Interviewer: The target is the transcription elongation factor GreA/GreB N-terminal domain-containing protein from the Patescibacteria group.

Target sequence: MENEKLKNLEKELDLYRKKLTQMQKDWSASRGGSRYGDEYLEMQIKVYQDMIISVKKEIFELRRKK

Starting nanobody, numbered sequentially along the chain: QLQLVESGGGLVQPGGSLRLSCEASGFTFSLHNMYWYRQAPGKQRELVAFIYSSGFTGYADSVKGRFTISRDNAKNTVYLQMNSLRPEDTAIYYCVTAQLTETDPEIYWGKGTPVTVSS

This is the structural model for those sequences.
Amino acid sequence: MENEKLKNLEKELDLYRKKLTQMQKDWSASRGGSRYGDEYLEMQIKVYQDMIISVKKEIFELRRKK
Amino acid sequence: QLQLVESGGGLVQPGGSLRLSCEASGFTFSLHNMYWYRQAPGKQRELVAFIYSSGFTGYADSVKGRFTISRDNAKNTVYLQMNSLRPEDTAIYYCVTAQLTETDPEIYWGKGTPVTVSS
Repeated sequence: MENEKLKNLEKELDLYRKKLTQMQKDWSASRGGSRYGDEYLEMQIKVYQDMIISVKKEIFELRRKK
Repeated sequence: QLQLVESGGGLVQPGGSLRLSCEASGFTFSLHNMYWYRQAPGKQRELVAFIYSSGFTGYADSVKGRFTISRDNAKNTVYLQMNSLRPEDTAIYYCVTAQLTETDPEIYWGKGTPVTVSS
């Protein structure tokens, strides 16, 4: 049960990292574009960064409890 | 269809308290991690607190010790108890979750509930 939660969190982390990488590439490609697009992408990048930090903290706590 | 509906915002004096609620539907709530964000006028949205399906919680430094996040899986609801409110807590508060697919996460936002802290 706790090993299954850890596996799921690690998959979640990997998905967030992949999405963040994709968005950072899209951000670089759109740097000459609309201010609205830039602001939206910047916000989305920040949110995924927040979620990555949160997931890493939970993973750390679950591993410590072993 | 995934929906997040916040409530409990309003006008309150400095030092007061409010309890925000977010009722969720269209997904298995007990398996999802839930987040509260806020956006003050003229500022970017910022993470306030999170609670994981495991019960693990975290808070922004600016609210630590004053705000408490909790969840009730039987009611599909996440709460934010806000104590010792200050004018700088004035913002629209958003309930947030990520829905995961095999290849792509999606971020869902509620409509927000406004909180004004003013003397």

Designer: All structures and binding effects here are computed predictions, not measurements.

Interviewer: The binder's S54, in CDR2, hydrogen-bonds to target E58. With S54Q, which way would binding move?

Designer: Sharply downward, most likely. The mutant has no reliable predicted pose. Glutamine may fail to reproduce serine's short hydrogen bond, but there are no contacts to confirm that.

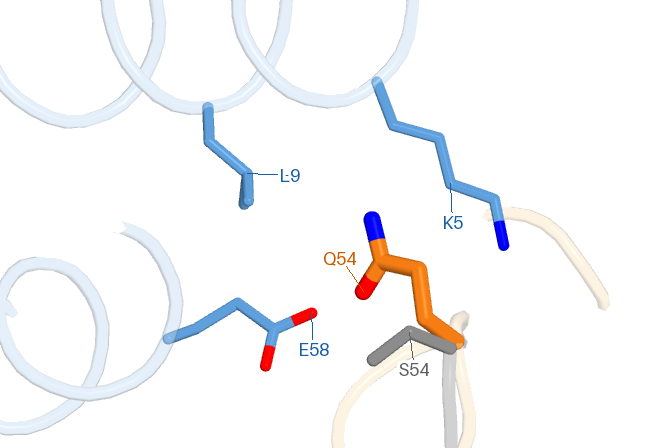
S54Q overlaid on the earlier pose, with the old side chain gray, the new one orange, and target K5, L9 and E58 blue. Dashes in these pictures mark polar contacts in a single prediction; the text follows the consensus of the predictions, so the two can differ.

Interviewer: In CDR3, T103 grazes target L15. Is binding preserved, improved or reduced following T103D?

Designer: Preserved, in the prediction. Aspartate only brushes target K11 and L15, so it probably contributes little.

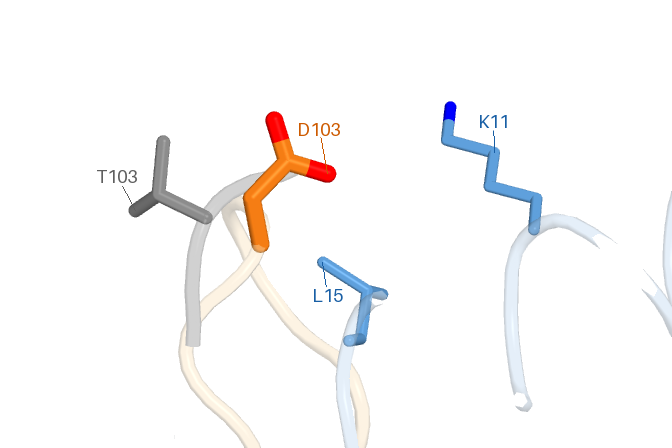
T103D beside target K11 and L15.

Interviewer: CDR3's I107 rests against target V47, Y48 and M51. Predict the consequence of I107H.

Designer: Probably much weaker engagement, and no dependable pose emerges. A polar histidine ring seems poorly suited to this hydrophobic patch.

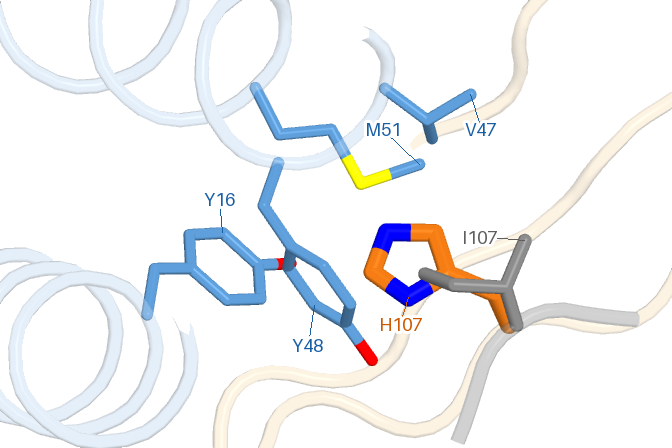
I107H overlaid on the earlier pose, with target Y16, V47, Y48 and M51.

Interviewer: CDR2's G58 has no stable contact. CDR3's P105 touches target L15, Y16, K19 and Y48, its backbone hydrogen-bonding to Y48. Is a mutant with G58D and P105A worse at binding?

Designer: No, it's predicted to be better, and both mutations carry forward. D58 forms a salt bridge with target K57. A105 keeps the Y16 contact and backbone bond, while binder L100 picks up target L15. The new charge pair plausibly helps, but neither mutation appears alone.

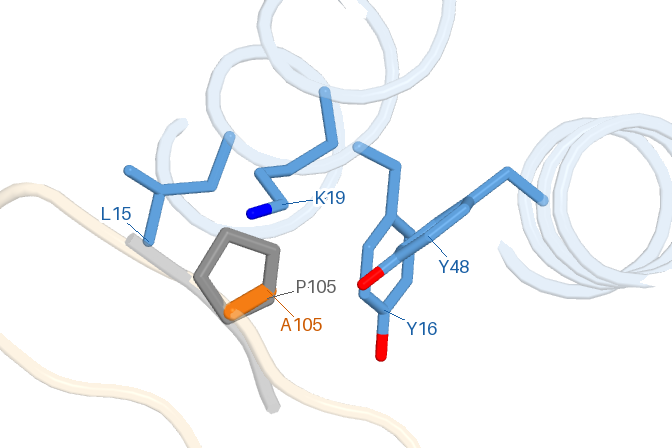
P105A with target L15, Y16, K19 and Y48.

Interviewer: CDR2's F56 lies across target K57, E58 and E61. Would ordering F56D give me a better binder?

Designer: No, a worse one is expected. Aspartate keeps only the contact with target E58, placing two negative charges together. Repulsion and lost packing probably both hurt.

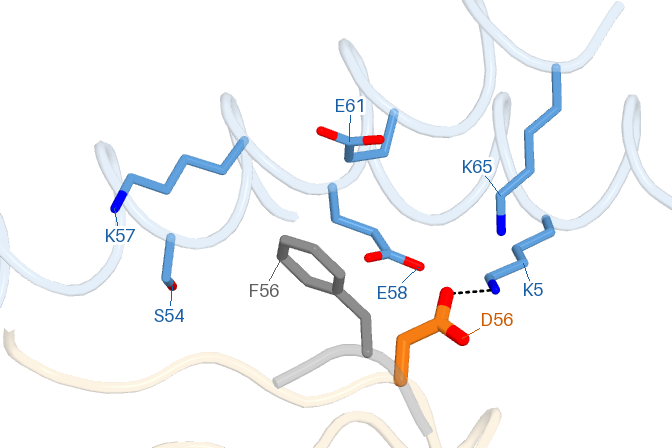
F56D with target K5, S54, K57, E58, E61 and K65.

Interviewer: CDR2's Y52 contacts target L9, S54, V55 and E58, and hydrogen-bonds to V55's backbone. True or false: Y52K, with F56N replacing that nearby phenylalanine, would favor binding.

Designer: False; the pair is predicted to disfavor it. K52 bonds to target S54 and pairs with E58, but N56 has no lasting contact, and binder N33 and S54 lose their hydrogen bonds. Losing two aromatic surfaces may outweigh the salt bridge.

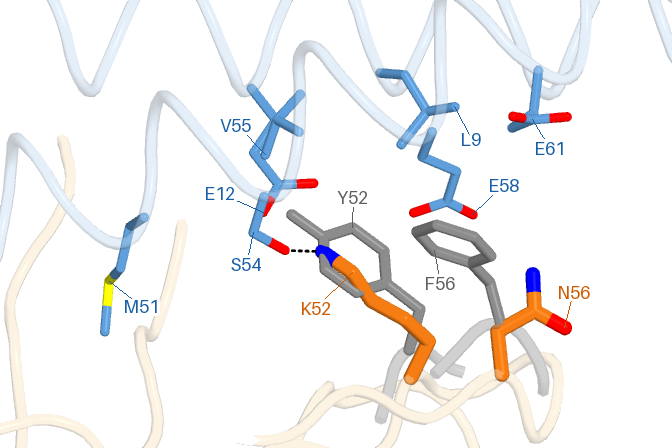
Y52K and F56N with target L9, E12, M51, S54, V55, E58 and E61.

Interviewer: In the best design so far, D58 pairs with target K57, and T103's backbone bonds to target K18. Where would D58Y plus T103W move binding?

Designer: Downward, the prediction suggests. Y58 merely skims target K57, and W103 target L15. Binder Y35 and Y52 gain hydrogen bonds to target S54, but F56 leaves target E58. The lost salt bridge is a plausible cause, though either mutation could contribute.

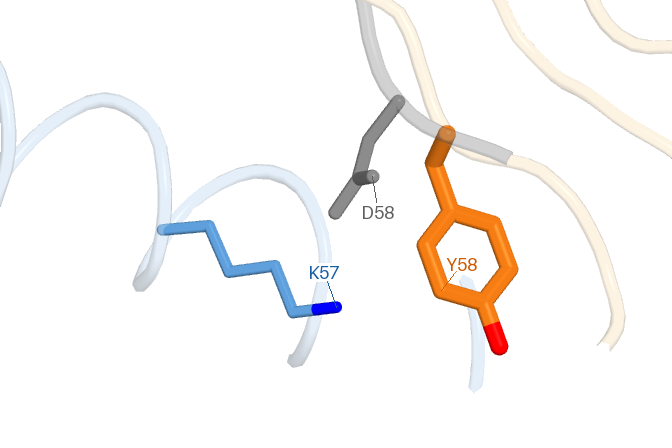
D58Y beside target K57.

Interviewer: Binder Y52 still sits against target L9, S54, V55 and E58. Does Y52R preserve, improve or reduce binding?

Designer: It greatly improves predicted binding, making this the best design so far. Arginine forms salt bridges with both target E12 and E58, hydrogen-bonds to target S54, and lies along S54, V55 and E58. Binder Y35 also bonds to target S54. Arginine's broad charged tip probably suits the gap between the glutamates; the earlier lysine bridges to just one.

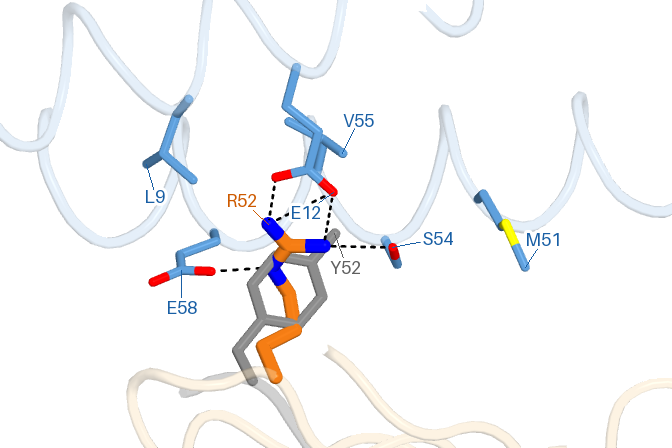
Y52R with target L9, E12, M51, S54, V55 and E58.

Interviewer: CDR2's F50 touches target S54, and the binder's own S54 bonds to target E58. What do you predict for F50L with S54R?

Designer: Probably no change in engagement. L50 keeps its contact, and R54 pairs with target E58 but presses near the positive K5, perhaps cancelling the benefit. Binder Q44 gains a bond to target E42, while Y35 loses its bond and A98 leaves target Y16. Since arginine fits, size alone hardly explains the S54Q result.

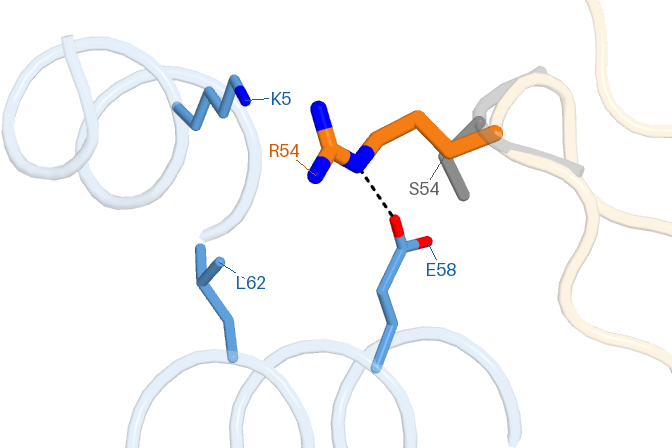
S54R with target K5, E58 and L62.

Interviewer: CDR1's Y35 meets target M51 and bonds to target S54, while CDR3's D104 forms a salt bridge with target K19. Is Y35Q plus D104M worse than the best design so far?

Designer: Yes, worse as modelled. Q35 scarcely reaches target M51, and M104 only grazes target L15. Lost packing, the lost charge pair or both could be responsible.

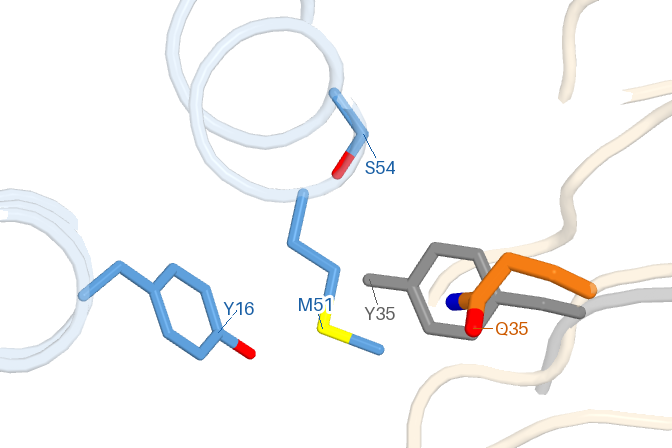
Y35Q with target Y16, M51 and S54.

Interviewer: CDR1's N33 hydrogen-bonds to target E12. Would N33K get me a better binder than I have now?

Designer: No, a far worse one is predicted, although lysine pairs with target E12 and E58. Binder R52 already serves those glutamates, so a second positive charge may crowd it. Contacts shift widely: binder Y35 and F50 leave target S54 for Y16 and E58, respectively, and L47 loses target D50.

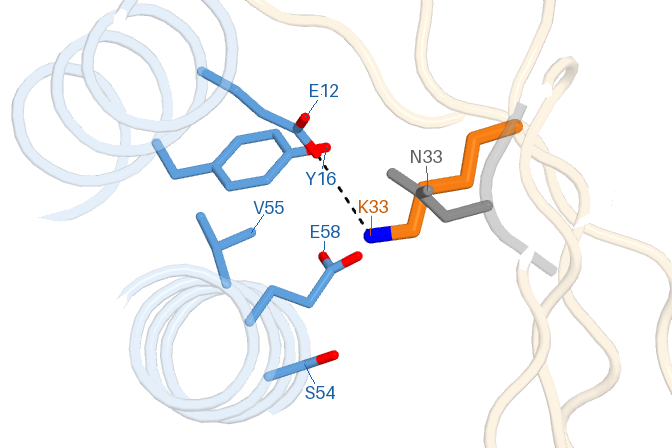
N33K with target E12, Y16, S54, V55 and E58.

Interviewer: Return to binder F56, against target K57, E58 and E61. True or false: F56T would favor binding.

Designer: False; predicted binding is essentially unaffected. Threonine still contacts target K57 and E58 and hydrogen-bonds to E61, while binder T57's backbone bonds to K57. Those bonds may compensate for the missing ring.

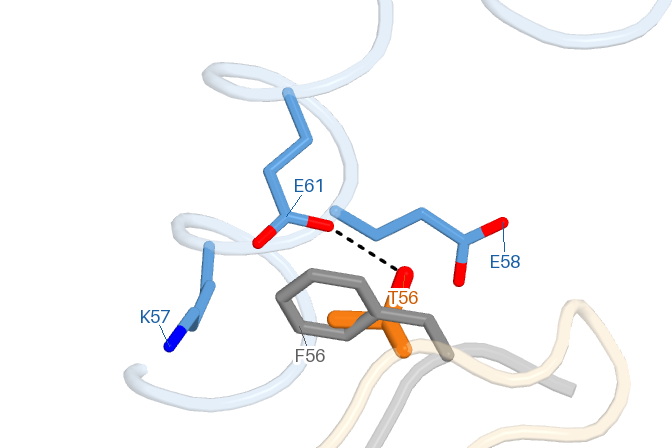
F56T with target K57, E58 and E61.

Interviewer: Binder F50 leans on target S54, and CDR3's T101 brushes target L15. Suppose the design acquires F50A and T101W: where does binding go?

Designer: Probably nowhere; the prediction stays flat. A50 hardly reaches target S54, W101 only skims L15, and binder Y35 loses its hydrogen bond. Neither position seems to bear much load.

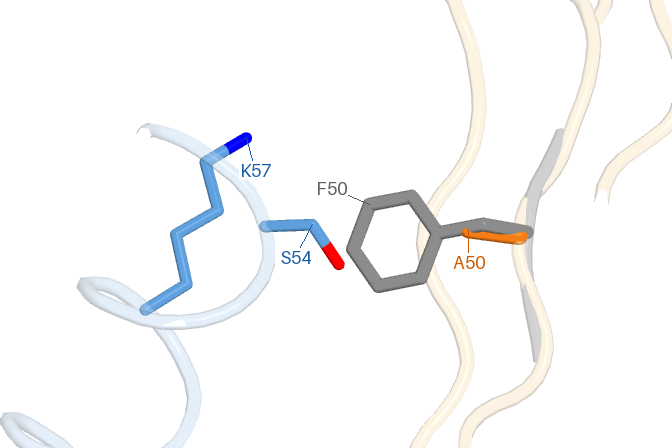
F50A with target S54 and K57.

Interviewer: Binder Y35 has its contact with target M51 and its bond to target S54. After Y35M alone, is binding preserved, improved or reduced?

Designer: Reduced, as computed. Methionine still touches M51 but lacks the bond, and binder L100 loses target L15. Other mutants shed that bond without a clear penalty, so the aromatic ring's shape may matter more.

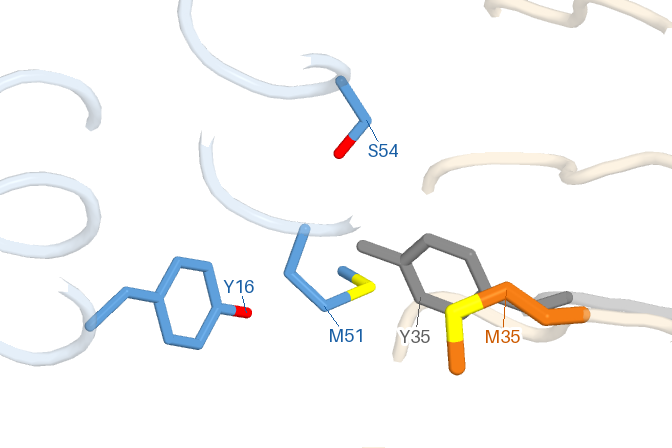
Y35M with target Y16, M51 and S54.

Interviewer: CDR3's E106 makes glancing contact with target Y48. Predict the effect of E106Y.

Designer: Engagement is expected to stay the same. Tyrosine touches Y48 just as lightly, suggesting a position at the rim of the interface.

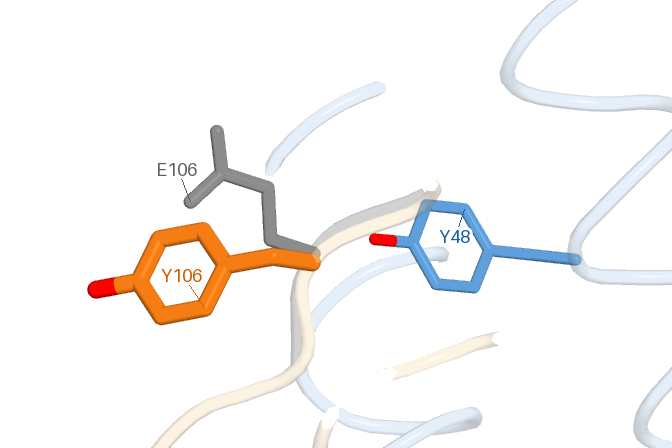
E106Y beside target Y48.

Interviewer: Binder F56 covers target K57, E58 and E61, and D104 pairs with target K19. Does a mutant with F56H and D104Y bind worse?

Designer: Yes, according to the prediction. H56 keeps target E58 and E61 but loses K57, and Y104 only brushes target L15. Both mutants lacking the K19 salt bridge fare worse, which suggests it matters, though neither isolates it.

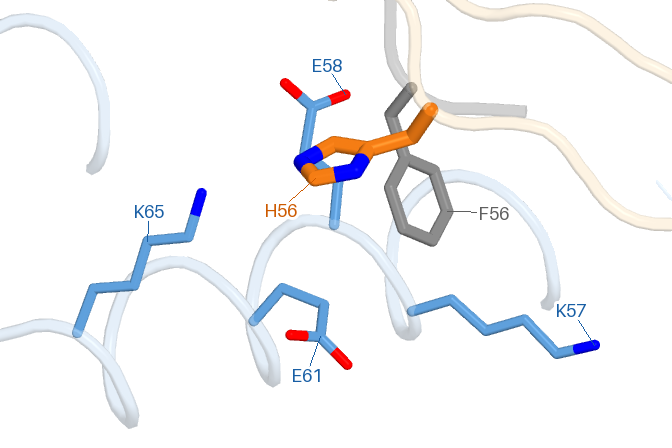
F56H with target K57, E58, E61 and K65.

Interviewer: CDR3's A98 nestles against target Y16 and M51. Would ordering A98V give me a better binder?

Designer: No, an equivalent one is predicted. Valine touches the same residues. Binder Y37 gains target M51, but Y35 loses its bond, R52 its packing against target S54, and L100 its contact with target L15. The added bulk seems only to redistribute contacts.

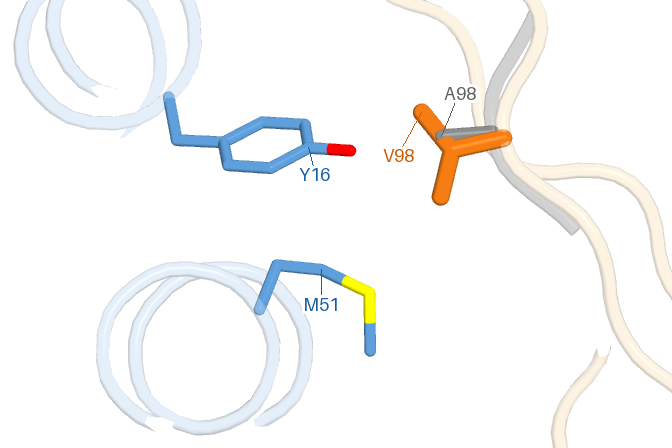
A98V with target Y16 and M51.

Interviewer: Which design is best overall?

Designer: The one carrying Y52R, G58D and P105A. It is predicted to bind far better than the start, with moderate confidence in the modelled interface.

Final sequence: QLQLVESGGGLVQPGGSLRLSCEASGFTFSLHNMYWYRQAPGKQRELVAFIRSSGFTDYADSVKGRFTISRDNAKNTVYLQMNSLRPEDTAIYYCVTAQLTETDAEIYWGKGTPVTVSS

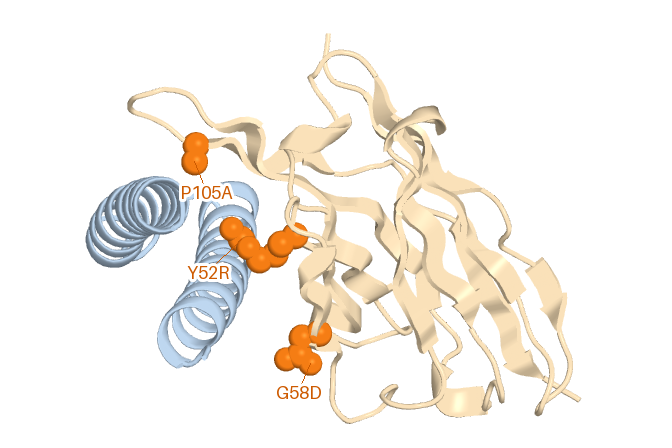
The final complex, with the target pale blue, the binder pale orange and the side chains changed by Y52R, G58D and P105A as orange spheres.

Interviewer: What does this target want from a binder?

Designer: The predictions favor hydrophobic packing on its helices, flanked by matched charges. Binder position 107 suits a nonpolar side chain against target V47, Y48 and M51, and position 35 a tyrosine against M51. Framework Y37 and W109 also cover target V47, while binder A98, L100 and A105 surround target Y16.

The clearest gain is arginine at binder 52, spanning target E12 and E58. Aspartates at 58 and 104, facing target K57 and K19, also look favorable, though that evidence comes from paired mutations. Binder 56 accepts phenylalanine or threonine, and 50, 98, 101, 103 and 106 tolerate some change.

The predictions disfavor histidine at binder 107, glutamine at 54, methionine at 35, aspartate at 56 and lysine at 33 alongside R52. An extra salt bridge appears to be a poor trade when it costs the surrounding packing.